The target was the molybdopterin synthase sulfur carrier subunit from the Terrabacteria group.

Target sequence: MGVAGTAVTVRLPGSLREIVGGTGKIEARGETLGDVIANIEARFPGFAGRVLDEKGALRTYVTVFIGEKDARAIGGTAARIPEGAEVMLVPAMAGGQAG

Starting minibinder sequence: SKKDEVEQKLFDNALREVQRGKRRRHRRQGGKALSEEETLRIIKYYHRRYLRRIRKFRRLARAAGGGDDEEAMAAIYEEVNQ

Co-folded model of the target and the binder:
């Protein structure tokens, strides 16, 4: 059921928490992942730039899970947010290279 | 609440496990950079473990009658991390 009044919980890695006031999770709203990101950006300027590239696509070094699913596999920013799902952002930087 | 604090701890632990797993794989490959596929595989592995732990934690916390009993939440945390 796609009722637009349901909050979604977004869990954040430590590198993003300063942008949102130090919290590790945020309540947000949206029908798609893109809507959720925009909802957070409106409250915390700078958030979208850390998650999306200049074209508005998810940055390659951020993995986003919507529940159990990798958001890229189900539409990226167009991926729908099911009622009751949690969204989790995980740093996905390829390992093996010095920072 | 104490429940919220423990859930945050479980997520933070999963993030640390991802980084440790990436470092271990990098060493085992003789310093060779991990591919995007290898990196995603590691992330998915620890994400599934996190989901099992957080679901078990929530179930036990609900059965214990709430999220503000510090001693109960700590005991449940230890249980789900075994």
């Amino acid at each position: 059921m796609g009722v637009a009044g349901t909050a979604v919980t977004v869990r954040l890695p430590g590198s993003l928490r300063e942008i949102v006031g130090g919290t590790g999770k945020i309540e947000a709203r949206g029908e798609t992942l893109g809507d959720v990101i925009a909802n957070i950006e409106a409250r915390f300027p700078g958030f979208a730039g850390r998650v999306l590239d200049e074209k508005g696509a998810l940055r390659t070094y951020v993995t986003v899970f919507i529940g159990e699913k990798d958001a890229r596999a189900i539409g990226g920013t167009a991926a729908r947010i099911p009622e009751g799902a949690e969204v989790m952002l995980v740093p996905a930087m390829a390992g093996g290279q010095a920072g | 609440s104490k429940k919220d604090e423990v859930e945050q701890k479980l997520f933070d632990n999963a993030l640390r496990e991802v980084q440790r797993g990436k470092r271990r794989r990098h060493r085992r490959q003789g310093g060779k950079a991990l591919s995007e596929e290898e990196t995603l595989r590691i992330i998915k592995y620890y994400h599934r473990r996190y989901l099992r732990r957080i679901r078990k934690f929530r179930r036990l916390a609900r059965a214990a009658g709430g999220g503000d009993d510090e001693e109960a939440m700590a005991a449940i945390y230890e249980e789900v991390n075994q």

All structures and binding effects described here were predicted by a model, not measured in experiments.

## Design 1: E70→P

Binder E70, in helix 3, had no lasting contact with the target. Swapping it for proline left predicted binding unchanged. Proline made no contact either, probably because the site lay away from the interface, and the starting sequence remained the current lead.

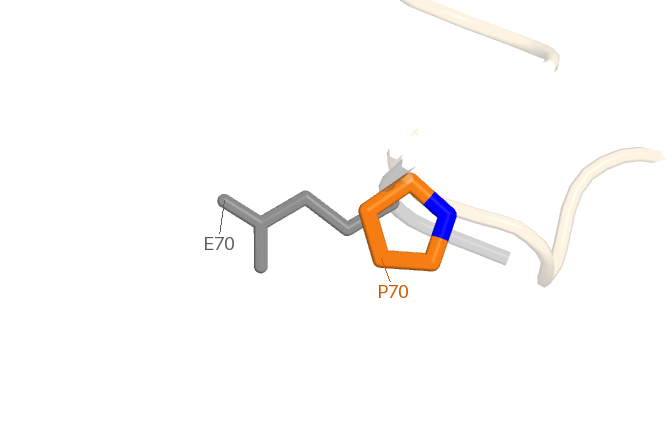
E70→P, with the old side chain gray and the new one orange; target residues, blue in the close-ups, are too distant to appear here. In every panel, a dashed line is a polar contact in that particular model; the text follows the consensus of the predictions, so the two can differ.

## Design 2: R41→E

This swap reversed the charge of a helix 2 residue that did not engage the target. Computed binding held level, and the swap was not kept. Glutamate also found no partner, suggesting that charge mattered little here.

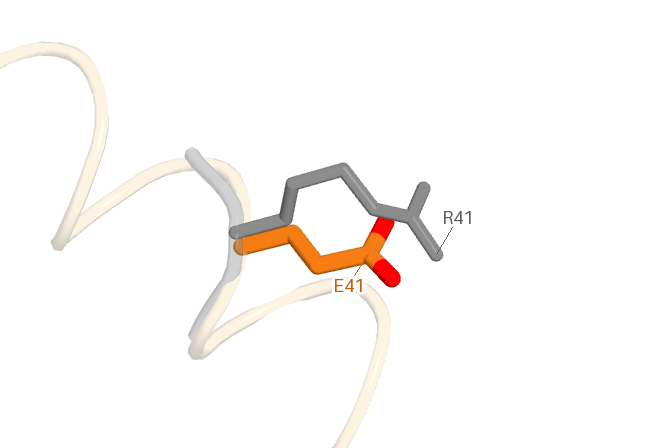
R41→E, with no target residue near enough to show.

## Design 3: L40→K

In helix 2, binder L40 grazed target T63 and D70. Lysine brought a predicted loss. It formed no stable salt bridge with D70, while binder K44 lost its packing on target F65 and binder Y50 its hydrogen bond to target R11. Binder Q8 gained a hydrogen bond to that arginine, so the cost may have come from a shift across the interface.

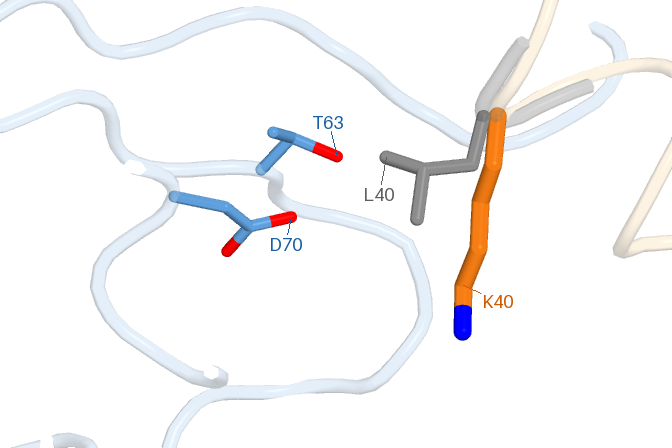
L40→K beside target T63 and D70.

## Design 4: D12→E + H26→Y + I43→F

In helix 1, binder D12 formed a salt bridge with target R17, while H26 had no partner. In helix 2, I43 rested against target T63, F65, V90 and A92. Predicted binding was sharply reduced, and the binder could not be placed reliably. The phenyl ring may have crowded that patch, but the three effects could not be separated.

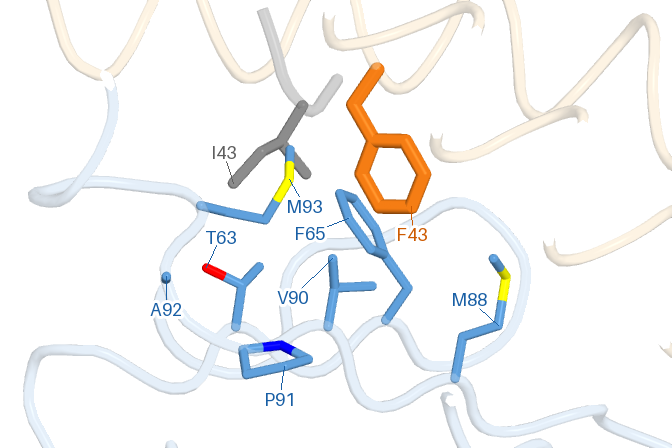
I43→F among target residues including T63, F65, V90 and A92.

## Design 5: L15→V + L34→V

Binder L15, in helix 1, lay against target P13 and V90, whereas loop residue L34 made no steady contact. With valine at both sites, computed binding went up, and this became the current lead.

V15 settled against target P91, and V34 brushed target G95. Binder F11 gained packing on target V90, binder L51 reached target M88, and binder Q8 hydrogen-bonded to target R11. A shorter side chain at 15 may have let its neighbors sit closer, although neither swap was tested alone.

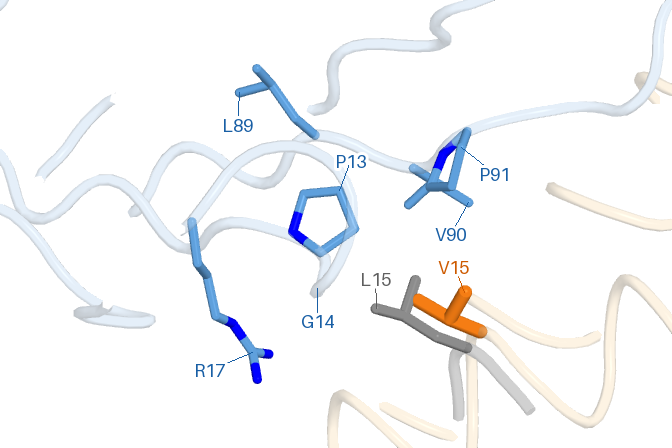
L15→V near target P13, V90 and P91.

## Design 6: I43→T

Binder I43 covered target T63, F65, V90 and A92 from helix 2. Threonine improved predicted binding and was carried forward. It kept the first three contacts and gave up A92, while binder H47 left target E68. Threonine branches like isoleucine but is smaller, which may have suited a tight patch, though no new contact explained the gain.

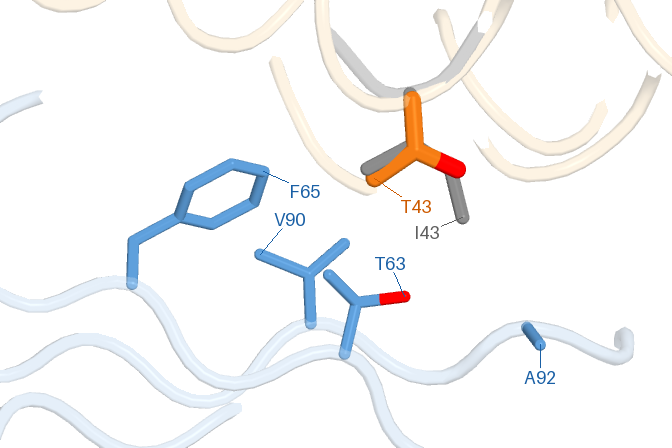
I43→T against target T63, F65, V90 and A92.

## Design 7: F11→L + K44→N

Binder F11, in helix 1, spanned target R11, L12, P13, M88 and V90, and K44, in helix 2, leaned on target F65. The pair of swaps produced a large predicted loss. No reliable bound arrangement emerged. Removing such a well-connected aromatic ring was a plausible cause, but shortening residue 44 could have contributed.

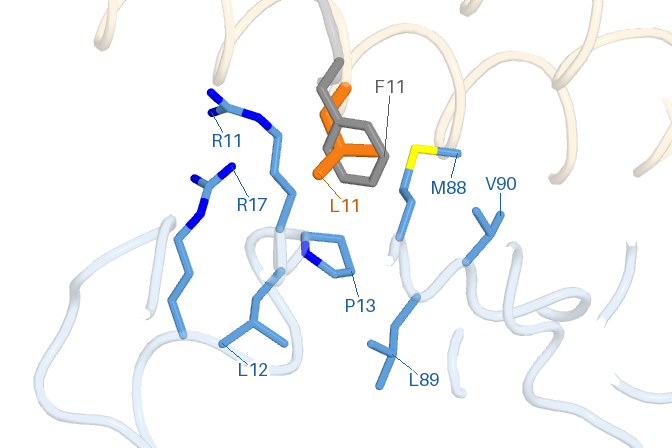
F11→L with target R11, L12, P13, M88 and V90 nearby.

## Design 8: F11→Y + T39→Y + Y50→H

Binder F11 occupied the patch around target P13, M88 and V90. On helix 2, T39 touched target A92, and Y50 hydrogen-bonded to target R11 while packing on M88. Computed binding went down.

Y11 hydrogen-bonded to the backbone of target R11 and L89 but lost V90. Y39 only skimmed target M93, and H50 kept M88 without the bond to R11. The new polar contacts apparently did not repay what the three swaps gave up.

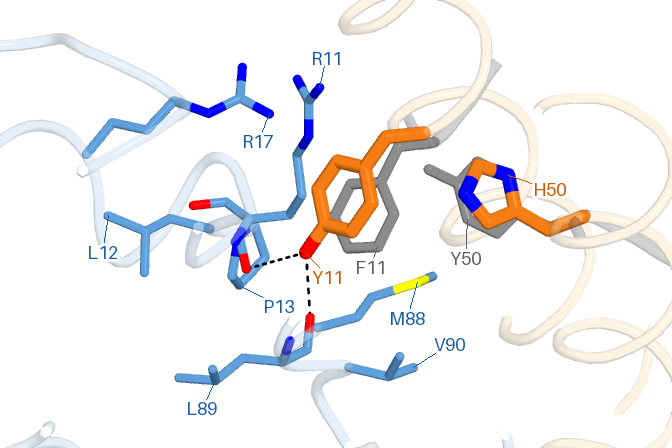
F11→Y + Y50→H around target R11, M88, L89 and V90.

## Design 9: T43→N

The current lead's T43 sat on target T63, F65 and V90. Asparagine was expected to hurt badly. It made hydrogen bonds to target T63 and D70 but left V90, and binder K44 and L51 lost their packing on target F65 and M88, respectively. Threonine's methyl group and branched shape probably served this partly nonpolar patch better than an amide, which is costly to pull out of water.

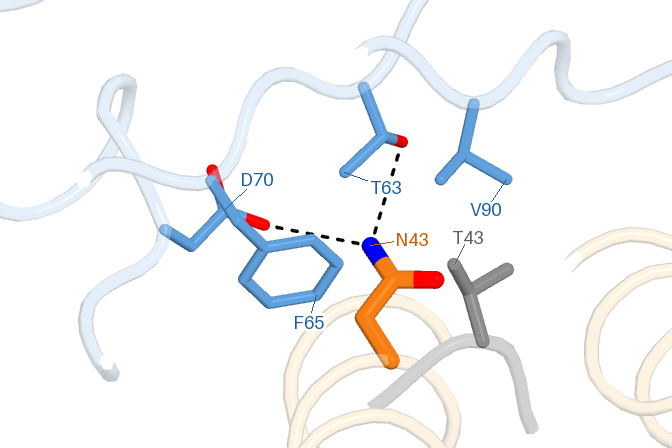
T43→N with target T63, F65, D70 and V90.

## Design 10: L40→M + R48→E

Both sites lay in helix 2, where L40 lightly touched target T63 and D70, and R48 had no steady partner. Predicted binding was reduced. M40 grazed only D70 and E48 contacted nothing, so the contacts offered little explanation.

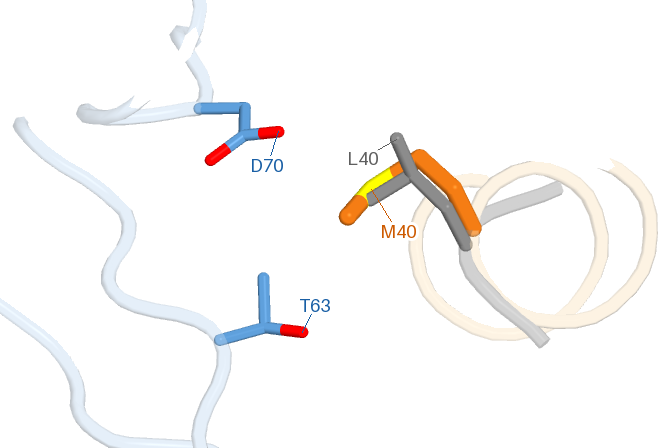
L40→M next to target T63 and D70.

## Design 11: D12→N + T39→S

Binder D12 paired with target R17, and binder T39 packed against target A92. These conservative swaps gave a predicted loss. N12 held R17 by a hydrogen bond in place of the salt bridge, S39 scarcely reached A92, and binder F11 slipped off target V90. The missing charge, the missing methyl group or both could have been responsible.

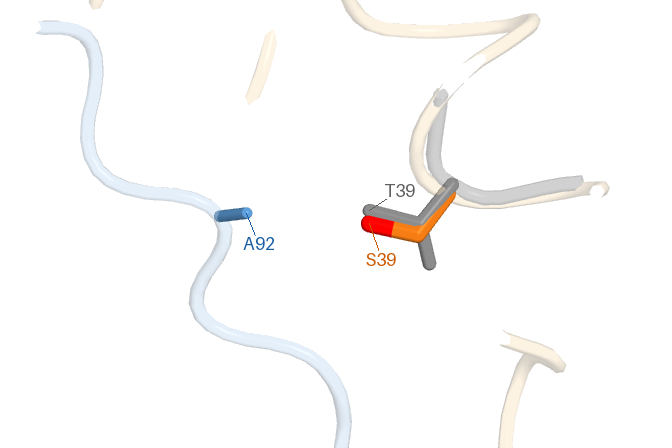
T39→S facing target A92.

## Design 12: E7→A + R58→A

Binder E7, in helix 1, formed a salt bridge with target R11. Binder R58, in helix 2, formed one with target E86, but also sat near the like charge of R11. Computed binding went down steeply. A7 hardly touched R11 and A58 had no partner, so any relief from repulsion seemed outweighed by losing two charge pairs.

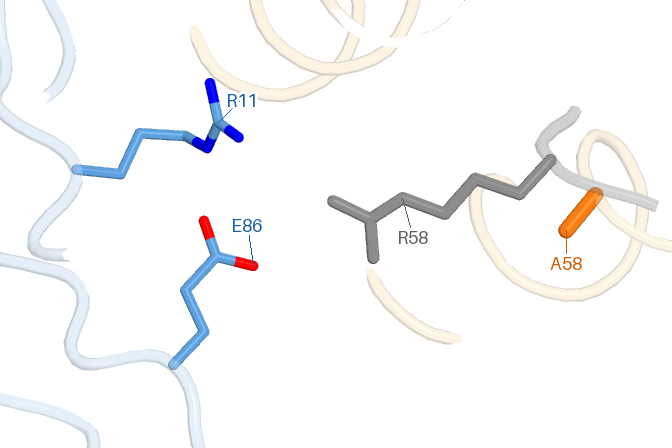
R58→A near target R11 and E86.

## Design 13: Q19→Y + K22→R + K44→F

In helix 1, Q19 hydrogen-bonded to the backbone of target P91 and lay against M93, while K22 touched target A92. Binder K44 rested on target F65. Together the swaps greatly reduced predicted binding.

Y19 traded the P91 bond for one to target Q97, R22 bonded to the backbone of target M93, and F44 stayed on F65. Contacts remained plentiful and did not reveal the cause, though the added bulk may have fitted poorly.

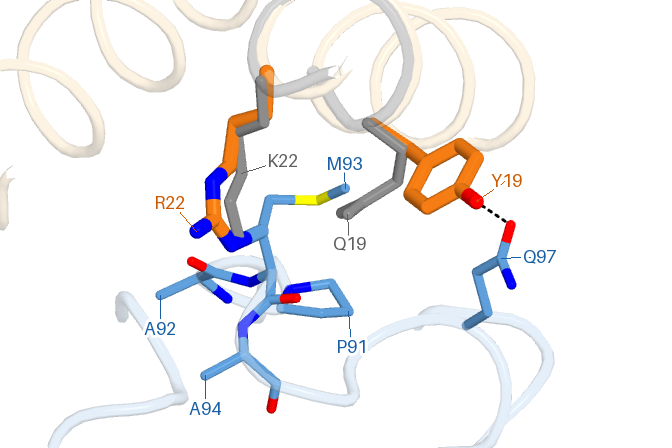
Q19→Y + K22→R along target P91, A92, M93, A94 and Q97.

## Design 14: V15→Y

Binder V15 met target P91 from helix 1. Tyrosine caused a large predicted loss. It reached target P13 as well as P91 and hydrogen-bonded to target S15, but binder Q8, F11 and L51 came away from target R17, V90 and M88, respectively. The ring probably propped the surfaces apart, consistent with the predicted gain when this position shrank in design 5.

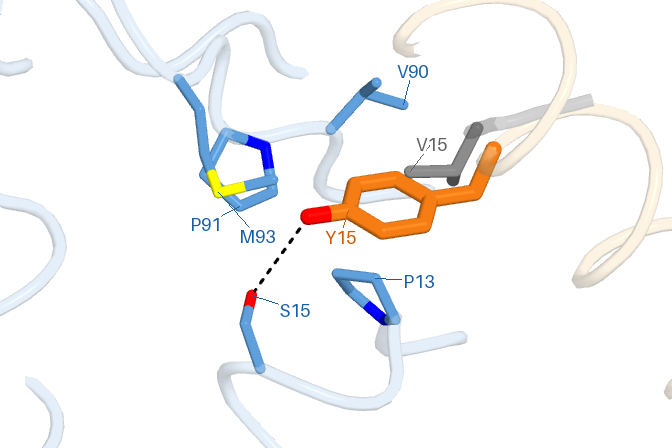
V15→Y among target P13, S15, V90 and P91.

## Design 15: F11→Q + T43→L

Binder F11 and T43 both touched target V90, with F11 also covering R11, L12, P13 and M88, and T43 covering T63 and F65. The combination was expected to hurt severely. Q11 bonded to the backbone of target L12 but abandoned P13 and V90, while L43 moved off T63 and F65 toward A92. Binder V15 and Q19 also lost target P91. Disturbing both central packing sites likely loosened the wider interface.

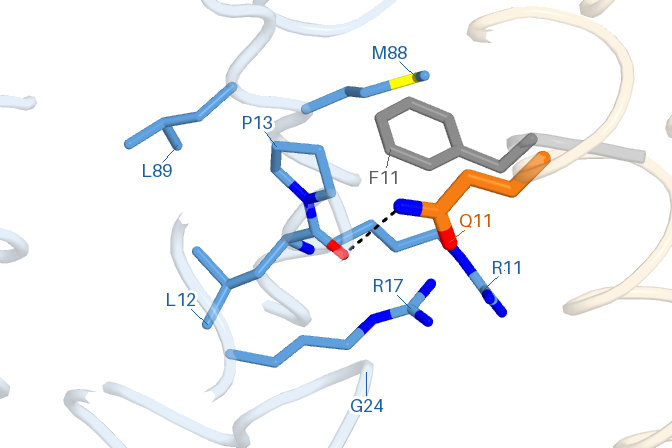
F11→Q beside target R11, L12, P13 and M88.

## Design 16: Q19→S

Binder Q19 touched target M93 and hydrogen-bonded to the P91 backbone. With serine, predicted binding was essentially unchanged, and the current lead stood. S19 lost both contacts, while binder K22 picked up M93. Either glutamine contributed little or its neighbor made up the difference.

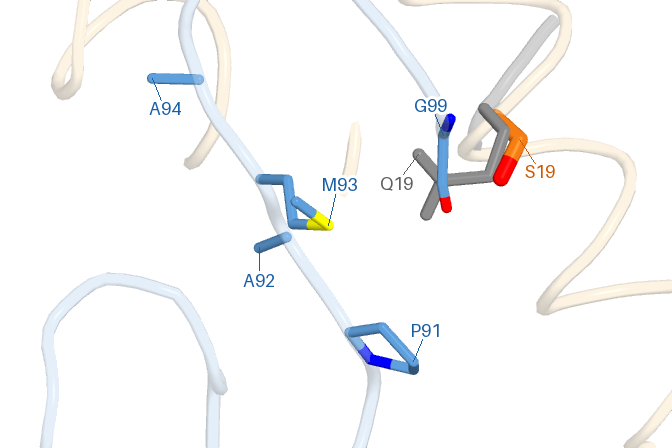
Q19→S near target P91, A92 and M93.

## Design 17: Q8→T + K22→L + N81→A

In helix 1, Q8 lay against target R17 and K22 against target A92. N81, in helix 3, made no steady contact. The result was a predicted gain, and all three swaps entered the current lead.

L22 spread across target A92, M93 and A94, and binder V18 gained target V90, although binder L51 left target M88. T8 only brushed target R11 and R17, and A81 stayed clear. Leucine's match to the nonpolar stretch was the likeliest reason, but it was never isolated.

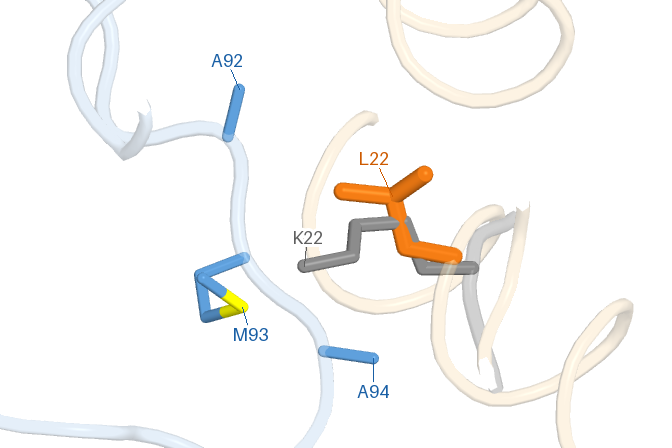
K22→L against target A92, M93 and A94.

## Design 18: L40→N

Binder L40 now packed against target D70. Computed binding stayed about the same with asparagine, and the swap was not kept. N40 just reached target R72, while binder T43 lost target V90 and binder K44 lost target F65. The contacts did not explain why asparagine was tolerated when lysine, in an earlier background, was not.

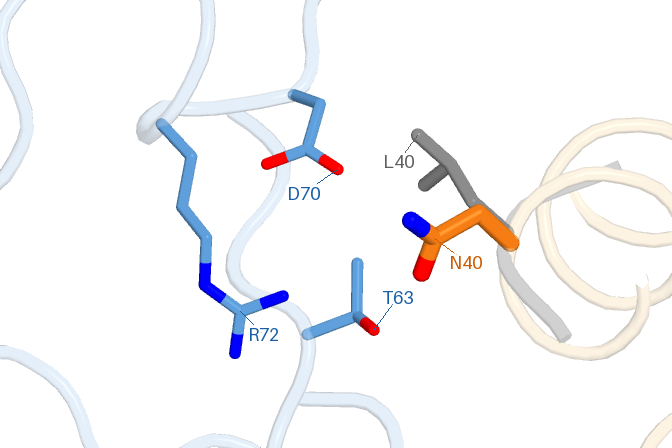
L40→N with target T63, D70 and R72.

## The best design and what the target favored

Design 17 was the best overall, with predicted binding much improved over the start and a confidently modelled interface. It carried Q8→T + L15→V + K22→L + L34→V + I43→T + N81→A.

Final sequence: SKKDEVETKLFDNAVREVQRGLRRRHRRQGGKAVSEEETLRITKYYHRRYLRRIRKFRRLARAAGGGDDEEAMAAIYEEVAQ

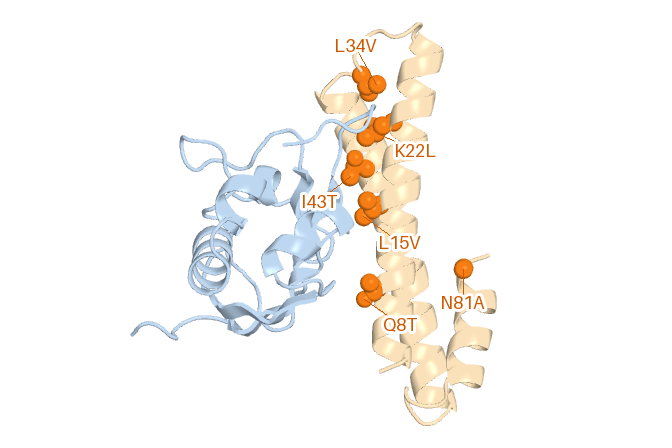
The final complex, with the target pale blue, the binder pale orange and side chains that differ from the start as orange spheres.

The predictions favored a closely fitted, mostly nonpolar center. Binder F11 covered target R11, L12, M88 and V90, and every design that replaced it fared worse, though always alongside other swaps. Small branched residues were preferred nearby: valine at binder 15 against target P91, and threonine at 43 against target T63, F65 and V90. Leucine at 22 extended the packing over target A92 to A94, while binder T39, H47 and Y50 retained contacts with target A92, F65 and M88, respectively.

Around that center, the favored design kept complementary charges. Acidic binder D4, E7 and D12 faced target K25, R11 and R17, and basic binder R55 and R58 faced target E68 and E86. Binder D4, H47 and R55 were never varied, so their importance remained untested.

The predictions argued against a bulky residue at binder 15, asparagine or larger side chains at 43, lysine at 40, and stripping the salt bridges. Extra hydrogen bonds repeatedly failed to improve computed binding when they came at the expense of packing around target F65, M88 and V90.